Swapping side chains on a minibinder for a SnoaL-like protein

The target is a SnoaL-like domain-containing protein from Bacteroidota, and its partner here is a helical minibinder of 65 residues. The site spans helices, strands and loops, mixing nonpolar side chains with acidic and other polar ones. All structures and binding effects described here are computed predictions rather than measurements.

Target sequence: MASLYSNPAEFKDPAFGLEAVPQTREEIAAKYQEMGEMFPDIKDEVVNVYPSGANHVVVEFVSSGSAPDGTKWSLPICTIFTVENGLITKDYTYYNNTPEE

Starting binder sequence: QTFREAIKELFKEARDNPEEFKKKFKTPKDLYRALVKLKKKFGSPKYSRSMVILNNAIFWLLKSQ

Predicted starting complex, target first:
Amino acid sequence: MASLYSNPAEFKDPAFGLEAVPQTREEIAAKYQEMGEMFPDIKDEVVNVYPSGANHVVVEFVSSGSAPDGTKWSLPICTIFTVENGLITKDYTYYNNTPEE
Amino acid sequence: QTFREAIKELFKEARDNPEEFKKKFKTPKDLYRALVKLKKKFGSPKYSRSMVILNNAIFWLLKSQ
Repeated sequence: MASLYSNPAEFKDPAFGLEAVPQTREEIAAKYQEMGEMFPDIKDEVVNVYPSGANHVVVEFVSSGSAPDGTKWSLPICTIFTVENGLITKDYTYYNNTPEE
Repeated sequence: QTFREAIKELFKEARDNPEEFKKKFKTPKDLYRALVKLKKKFGSPKYSRSMVILNNAIFWLLKSQ
């Protein structure tokens, strides 16, 4: 997964705050590894793909899995990828980071 | 104890003692700060999407009881 990225690549994620954060391939791999360790049954299901110009792809997908106690969770996600020279240089991800009442 | 095991115990606390849990963590931000401290204790990256997911799941669990 991390080999798909430039080194570094810019990430936006609600978990990181509001700003883009540079991530090395090692940091990207560590993020994917941590997600798989916390949620061994994690699944990402692509819902829509929207190519935009030569360098951008918008992907809507639903991430789902189980918390360690077995509680099921599901999270609709929108990611905007910037692709340059066959590598992802920006990964801007948006999802609801506030629990609903 | 691992980080994942600590999270499992936190969910058990929310499930078994929801009113005491709500007194301890009155807002989603209160719980999120505690998750960050807990994750830091186990030497993991300070922030990750997993903490947002876990925070949401606990409050969803509390709502559905």

The binder's first helix lies along target M38 and the stretch from A67 to T71. Its fourth helix meets target M35, F39, W73 and the segment from Y95 to E101. Every swap is made in the binder, and each round is compared with the parent sequence, meaning the best design so far.

Round 1 tries P28→K, which is predicted to be tolerated. The lysine keeps the proline's contact with target P99 and also reaches E100, while binder N56 and F59 lose touch with P99. With no net gain, the parent sequence stays.

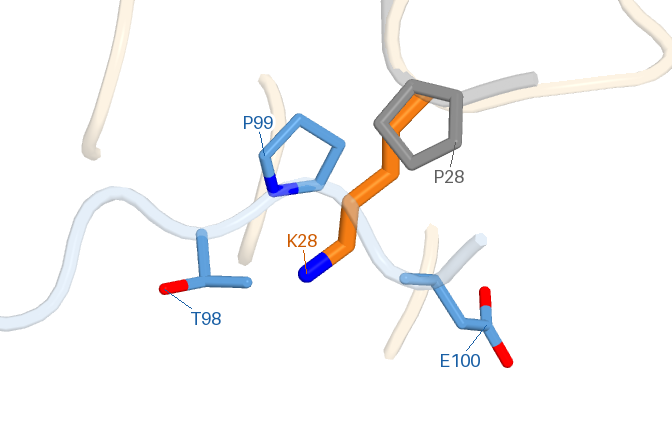
P28→K beside target T98, P99 and E100, with the old side chain in gray, the new one in orange and target residues in blue. Here and below, any dashes link polar atoms that lie close in one sampled model; a bond that most other predictions lack is treated as absent in the text.

In round 2, F3→L/K8→N/Y47→H is predicted to be severely damaging. Originally, F3 rests on target M38, K8 lies against P68 and D69, and Y47 grazes A15 and F16. The variant cannot be placed reliably, so its contacts are unknown and no single swap can be blamed.

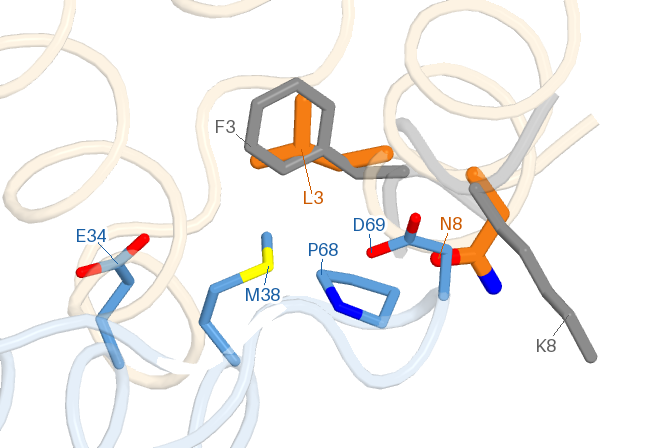
F3→L and K8→N, overlaid on the parent pose, with target E34, M38, P68 and D69.

Round 3 tests R15→Q and gives a much poorer predicted binder. The arginine forms a salt bridge with target D69 and a hydrogen bond with T71. Glutamine is shorter and uncharged, so losing the bridge is a plausible cause, although the variant has no dependable pose to confirm it.

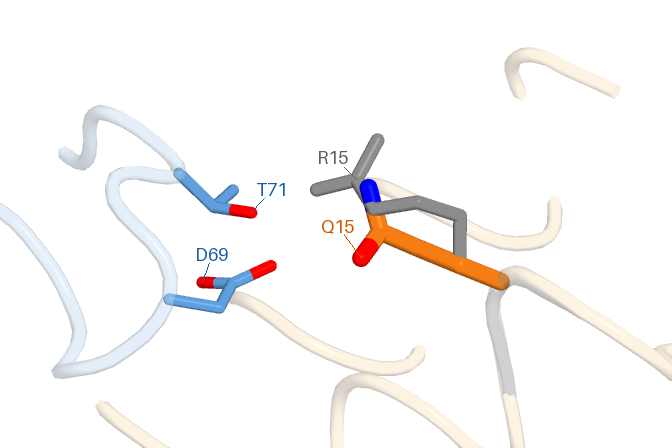
R15→Q, overlaid on the parent pose, with target D69 and T71.

Y32→R, in round 4, is predicted to be highly damaging. Again no trustworthy pose emerges. The tyrosine only brushes target A15, so its contacts do not explain the loss.

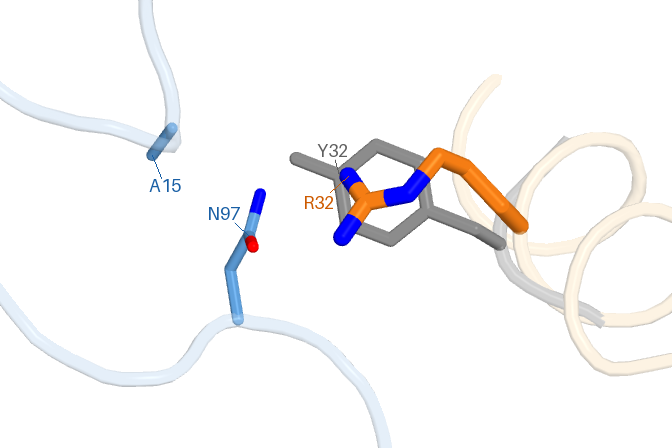
Y32→R, overlaid on the parent pose, with target A15 and N97.

Round 5 combines Y32→R/S50→I/F59→W and yields a better predicted binder. Isoleucine gives up the serine's hydrogen bond to target E34 but nestles among E34, M35, M38 and F39, a largely nonpolar patch that should suit it. Tryptophan rests on target P99 as phenylalanine did, R32 makes no lasting target contact, and binder I53 leaves target L75.

Since Y32→R fares badly alone, the gain probably owes something to its companions, but neither is tested separately. All three swaps enter the parent sequence.

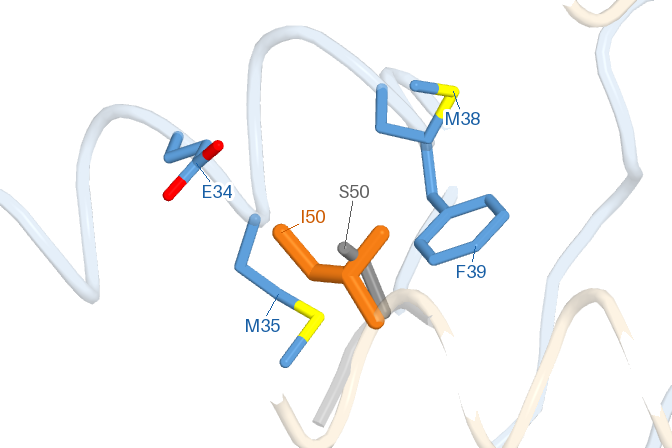
S50→I among target E34, M35, M38 and F39.

In round 6, R49→Y is predicted to be strongly damaging. Tyrosine keeps the contacts with target M35 and Y95, adds L75 and I77, and hydrogen bonds to S63. However, the arginine's salt bridge to target D13 is gone, and binder V52 and W59 lose their contacts with A15 and P99. Extra packing apparently cannot make up for these losses.

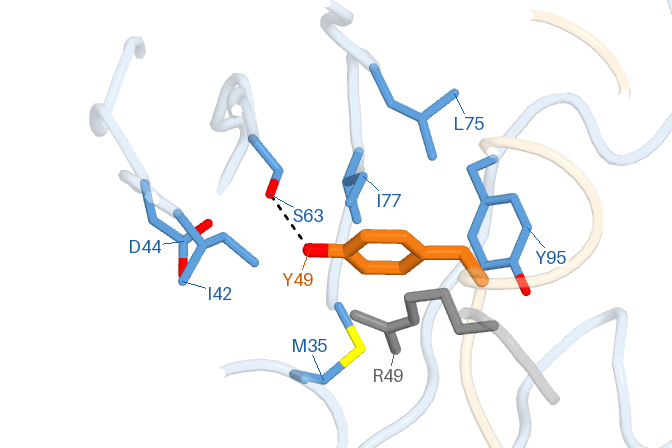
R49→Y with target M35, S63, L75, I77 and Y95.

Round 7 brings I50→V/V52→N/A57→Y, a far poorer predicted binder. The smaller V50 no longer reaches target E34. N52 hydrogen bonds to target Y95 and N97, which valine simply leaned against, and Y57 meets W73 and bonds to the S74 backbone, where alanine made little contact. New hydrogen bonds need not help, since polar groups must shed water to form them, but the cause here is unresolved.

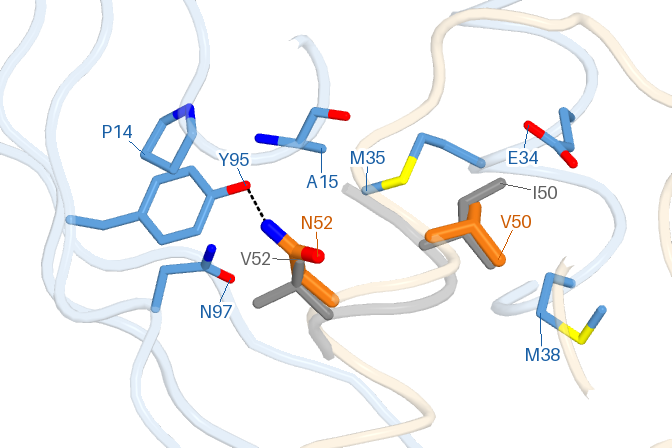
I50→V and V52→N with target A15, E34, M35, M38, Y95 and N97.

For round 8, R15→Q/V52→T/A57→Y is predicted to be very damaging. Q15 holds target D69 by a hydrogen bond instead of a salt bridge and lets go of T71. T52 bonds to target N97 but loses A15 and Y95, while Y57 presses against T71 and W73. R15→Q is a likely contributor given round 3, though the other swaps may add to the cost.

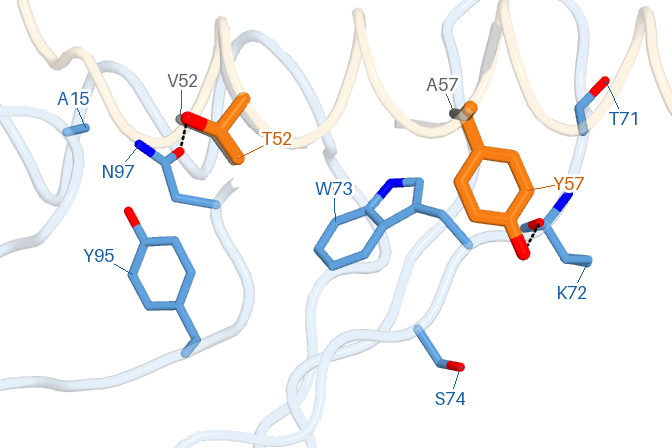
V52→T and A57→Y with target A15, T71, W73, Y95 and N97.

Round 9, L61→N, produces a poorer predicted binder. Leucine only skims target D69 and T71, whereas asparagine hydrogen bonds to T71. Elsewhere, binder residues 45 to 47 gain contacts, but R4 loses its hold on target M38 and K39 its salt bridge to E34. That rearrangement may outweigh the local gain.

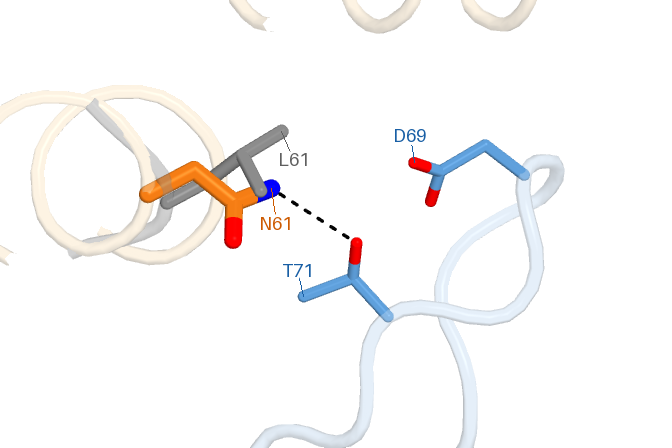
L61→N near target D69 and T71.

In round 10, L54→V is predicted to be tolerated. Leucine sits against target M38 and F39, while the shorter valine scarcely reaches F39. This packing seems dispensable, but removing it gains nothing, so L54 stays.

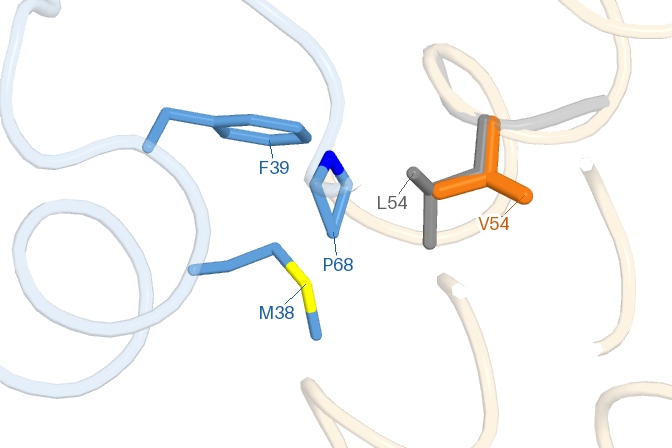
L54→V with target M38, F39 and P68.

Y47→R in round 11 leaves predicted binding about the same. Arginine lies along target A15 and F16, which tyrosine only grazes, and binder P28 picks up target E101. The closer contact brings no clear benefit, and the swap is not kept.

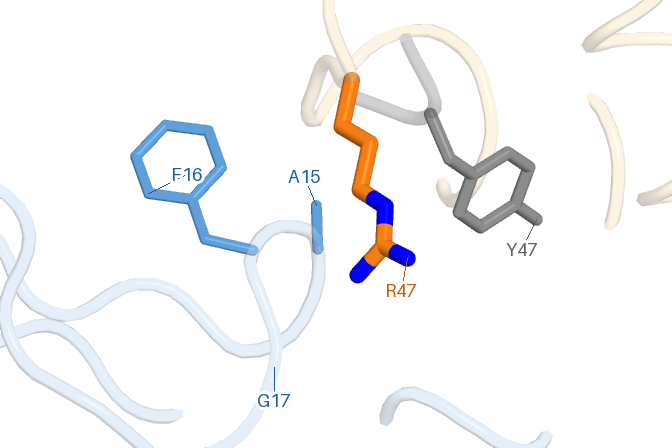
Y47→R beside target A15, F16 and G17.

Round 12 makes A57→T, which is predicted to be advantageous. Alanine hardly reaches target T71 and W73, but threonine fits against both, probably filling a small gap. Binder I53 also regains target L75, although F11 loses T71 and K39 loses its salt bridge to E34. Tyrosine reaches these neighbors too, but appears only in combinations predicted to be damaging, so its own effect is unknown. T57 joins the parent sequence.

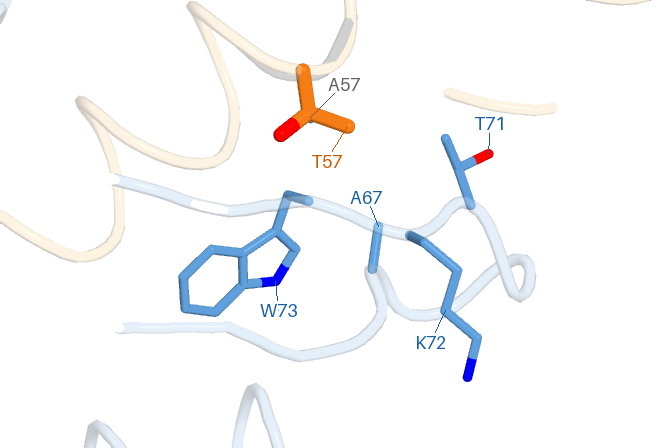
A57→T with target A67, T71, K72 and W73.

In round 13, K46→P gives a poorer predicted binder. The lysine lies against target F16, while proline makes no steady contact. Binder Y47 also loses target A15, I53 loses L75, and N56 loses its hydrogen bond to the N96 backbone. Proline restricts backbone geometry and may reshape this loop leading into the fourth helix.

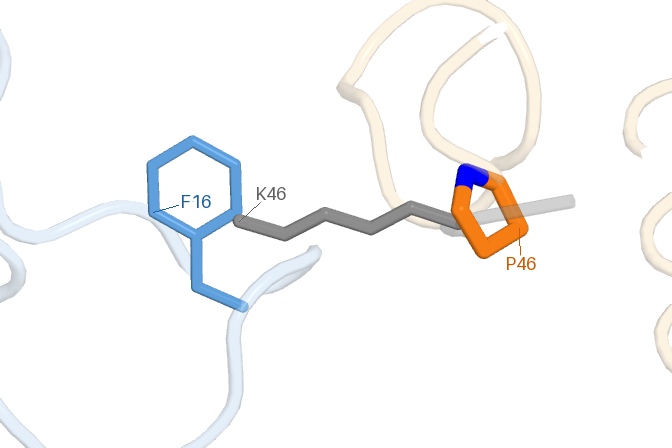
K46→P next to target F16.

Round 14 introduces F11→L, and the swap is predicted to be tolerated. Leucine touches target P68 and D69 in place of A67 and D69. Binder R4, I7 and K39 gain contacts as N56 loses its hydrogen bond. An aromatic ring seems optional here, though the parent sequence keeps it.

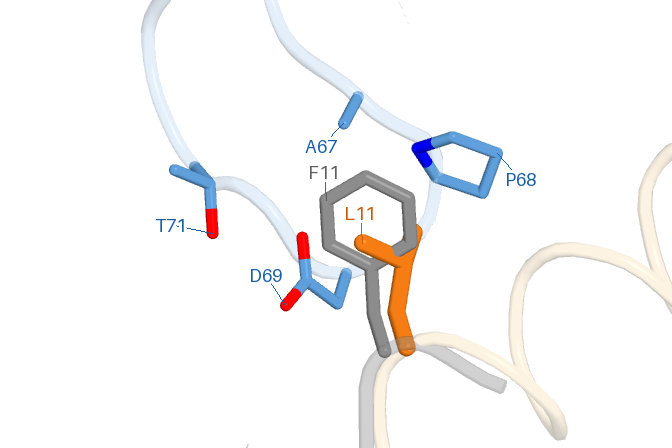
F11→L with target A67, P68, D69 and T71.

P28→K/Y47→R/L61→V, in round 15, is predicted to be damaging. K28 adds target E100 to P99, V61 settles against T71, and R47 moves from A15 to K31, with its backbone bonding to E34. Binder I53 loses target L75, and N56 loses N96 and P99. The first two swaps are tolerated singly in earlier parent sequences, but that does not convict the valine, because swaps can interact.

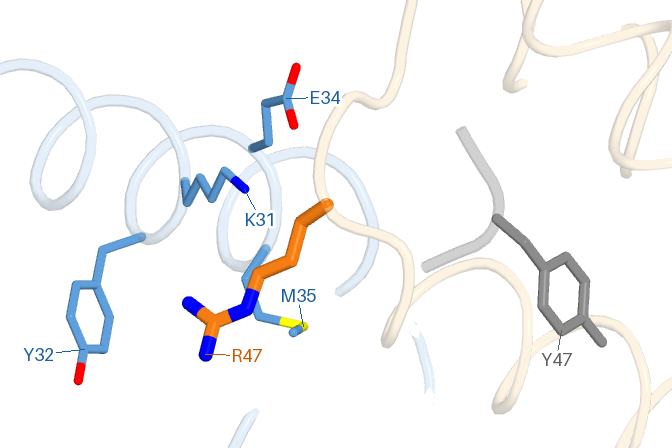
Y47→R, with the old binder overlaid on the new pose, near target K31, Y32, E34 and M35.

Round 16 tests L54→F/N55→L/W59→F, a much poorer predicted binder. F54 still meets target M38 and F39, L55 makes firmer contact with P99, and F59 moves from P99 to E100 and E101. The whole pose shifts, with binder F3 and R4 leaving target M38 and R4 and K8 forming salt bridges to E34. Added bulk at position 54 could be responsible, but it is not isolated.

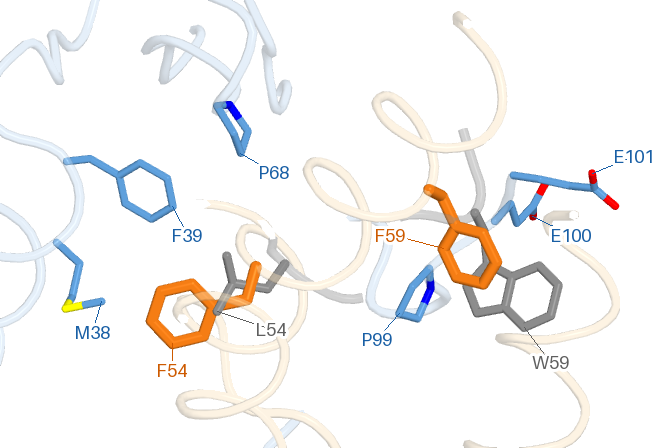
L54→F and W59→F with target M38, F39, P99, E100 and E101.

In round 17, V52→M is predicted to be tolerated. Methionine keeps target Y95 and N97 but gives up A15, and binder N56 loses its hydrogen bond while R4, I7 and R49 gain contacts. There appears to be room for a longer, flexible nonpolar side chain, but V52 is retained.

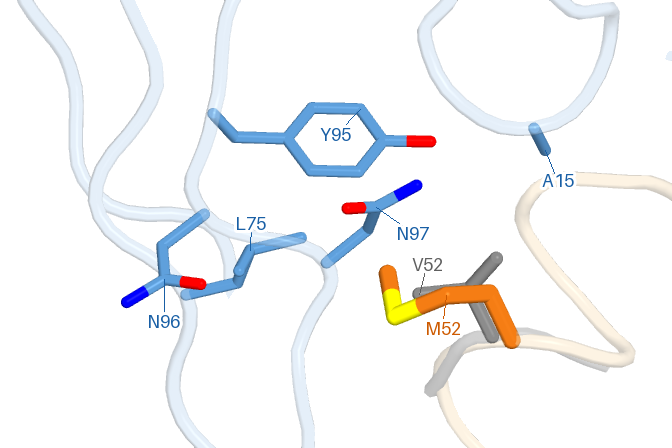
V52→M with target A15, L75, Y95, N96 and N97.

With K39→F/L61→I/K63→P, round 18 is predicted to be severely damaging. F39 of the binder loses the lysine's faint contact with target E34, I61 remains marginal at T71, and P63 gives up E101. Binder I53, N56 and W60 also lose contacts. Proline lacks the backbone NH used in helical hydrogen bonding and may disturb the helix end, though the other swaps cannot be excluded.

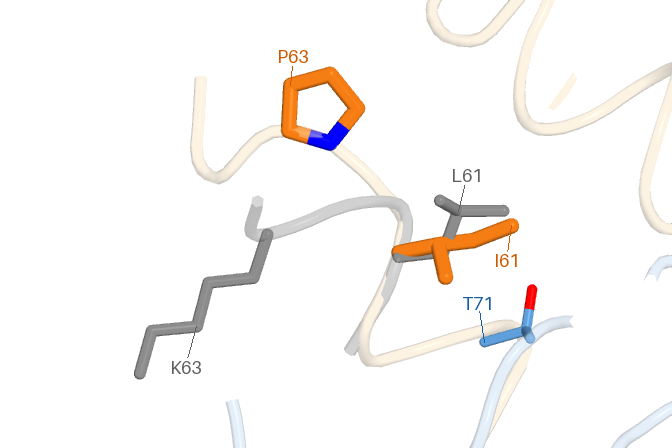
L61→I and K63→P, with the old binder overlaid on the new pose, near target T71.

Round 19 tries N55→T/W59→F/W60→K and gives a poorer predicted binder. T55 gains contact with target P99, but F59 only skirts it, and K60 trades the tryptophan's packing against T71 for a glancing approach to K72. Binder Y47, I53 and N56 lose contacts too. Losing both large tryptophan surfaces may explain the decline, and the parent sequence stands.

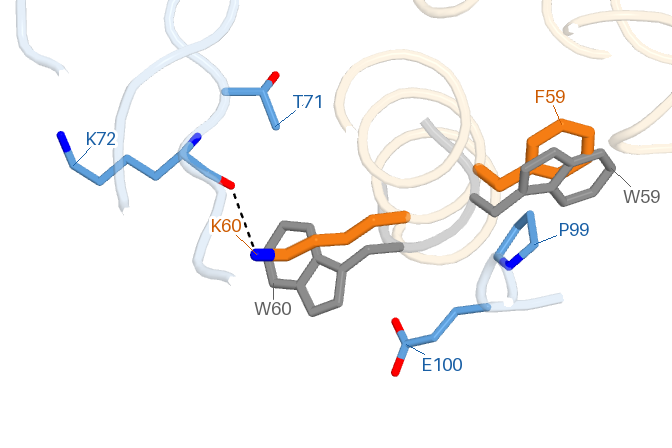
W59→F and W60→K with target T71, K72, P99 and E100.

The best design overall comes from round 12 and carries Y32→R/S50→I/A57→T/F59→W. It is a far better predicted binder than the starting design, and its interface is modelled with confidence.

Final binder sequence: QTFREAIKELFKEARDNPEEFKKKFKTPKDLRRALVKLKKKFGSPKYSRIMVILNNTIWWLLKSQ

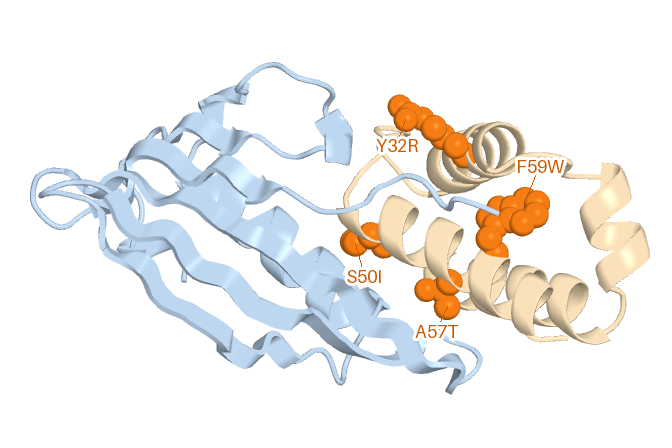
The final complex, with the target in pale blue, the binder in pale orange and side chains that differ from the start as orange spheres.

For this target, the predictions favor arginines at binder positions 15 and 49, paired with target D69 and D13. Between them, they favor nonpolar packing by I50 and I53 around target M35, M38, F39, W73 and L75, and a compact threonine at 57 against T71 and W73. Binder F3 and R4 hold target M38, while W59 and W60 cover P99 and T71. Support for T57 comes from a single swap, whereas I50 and W59 are supported only in combination.

Binder positions 11, 28, 47, 52 and 54 each accept a substitute without predicted gain. The predictions argue against replacing either salt-bridging arginine, placing proline at 46 or asparagine at 61, and introducing R32 alone. Designs with a polar residue at 52 plus tyrosine at 57, or with proline at 63, also fare badly, though those swaps are never isolated. New contacts deserve weighing against what the rest of the interface gives up.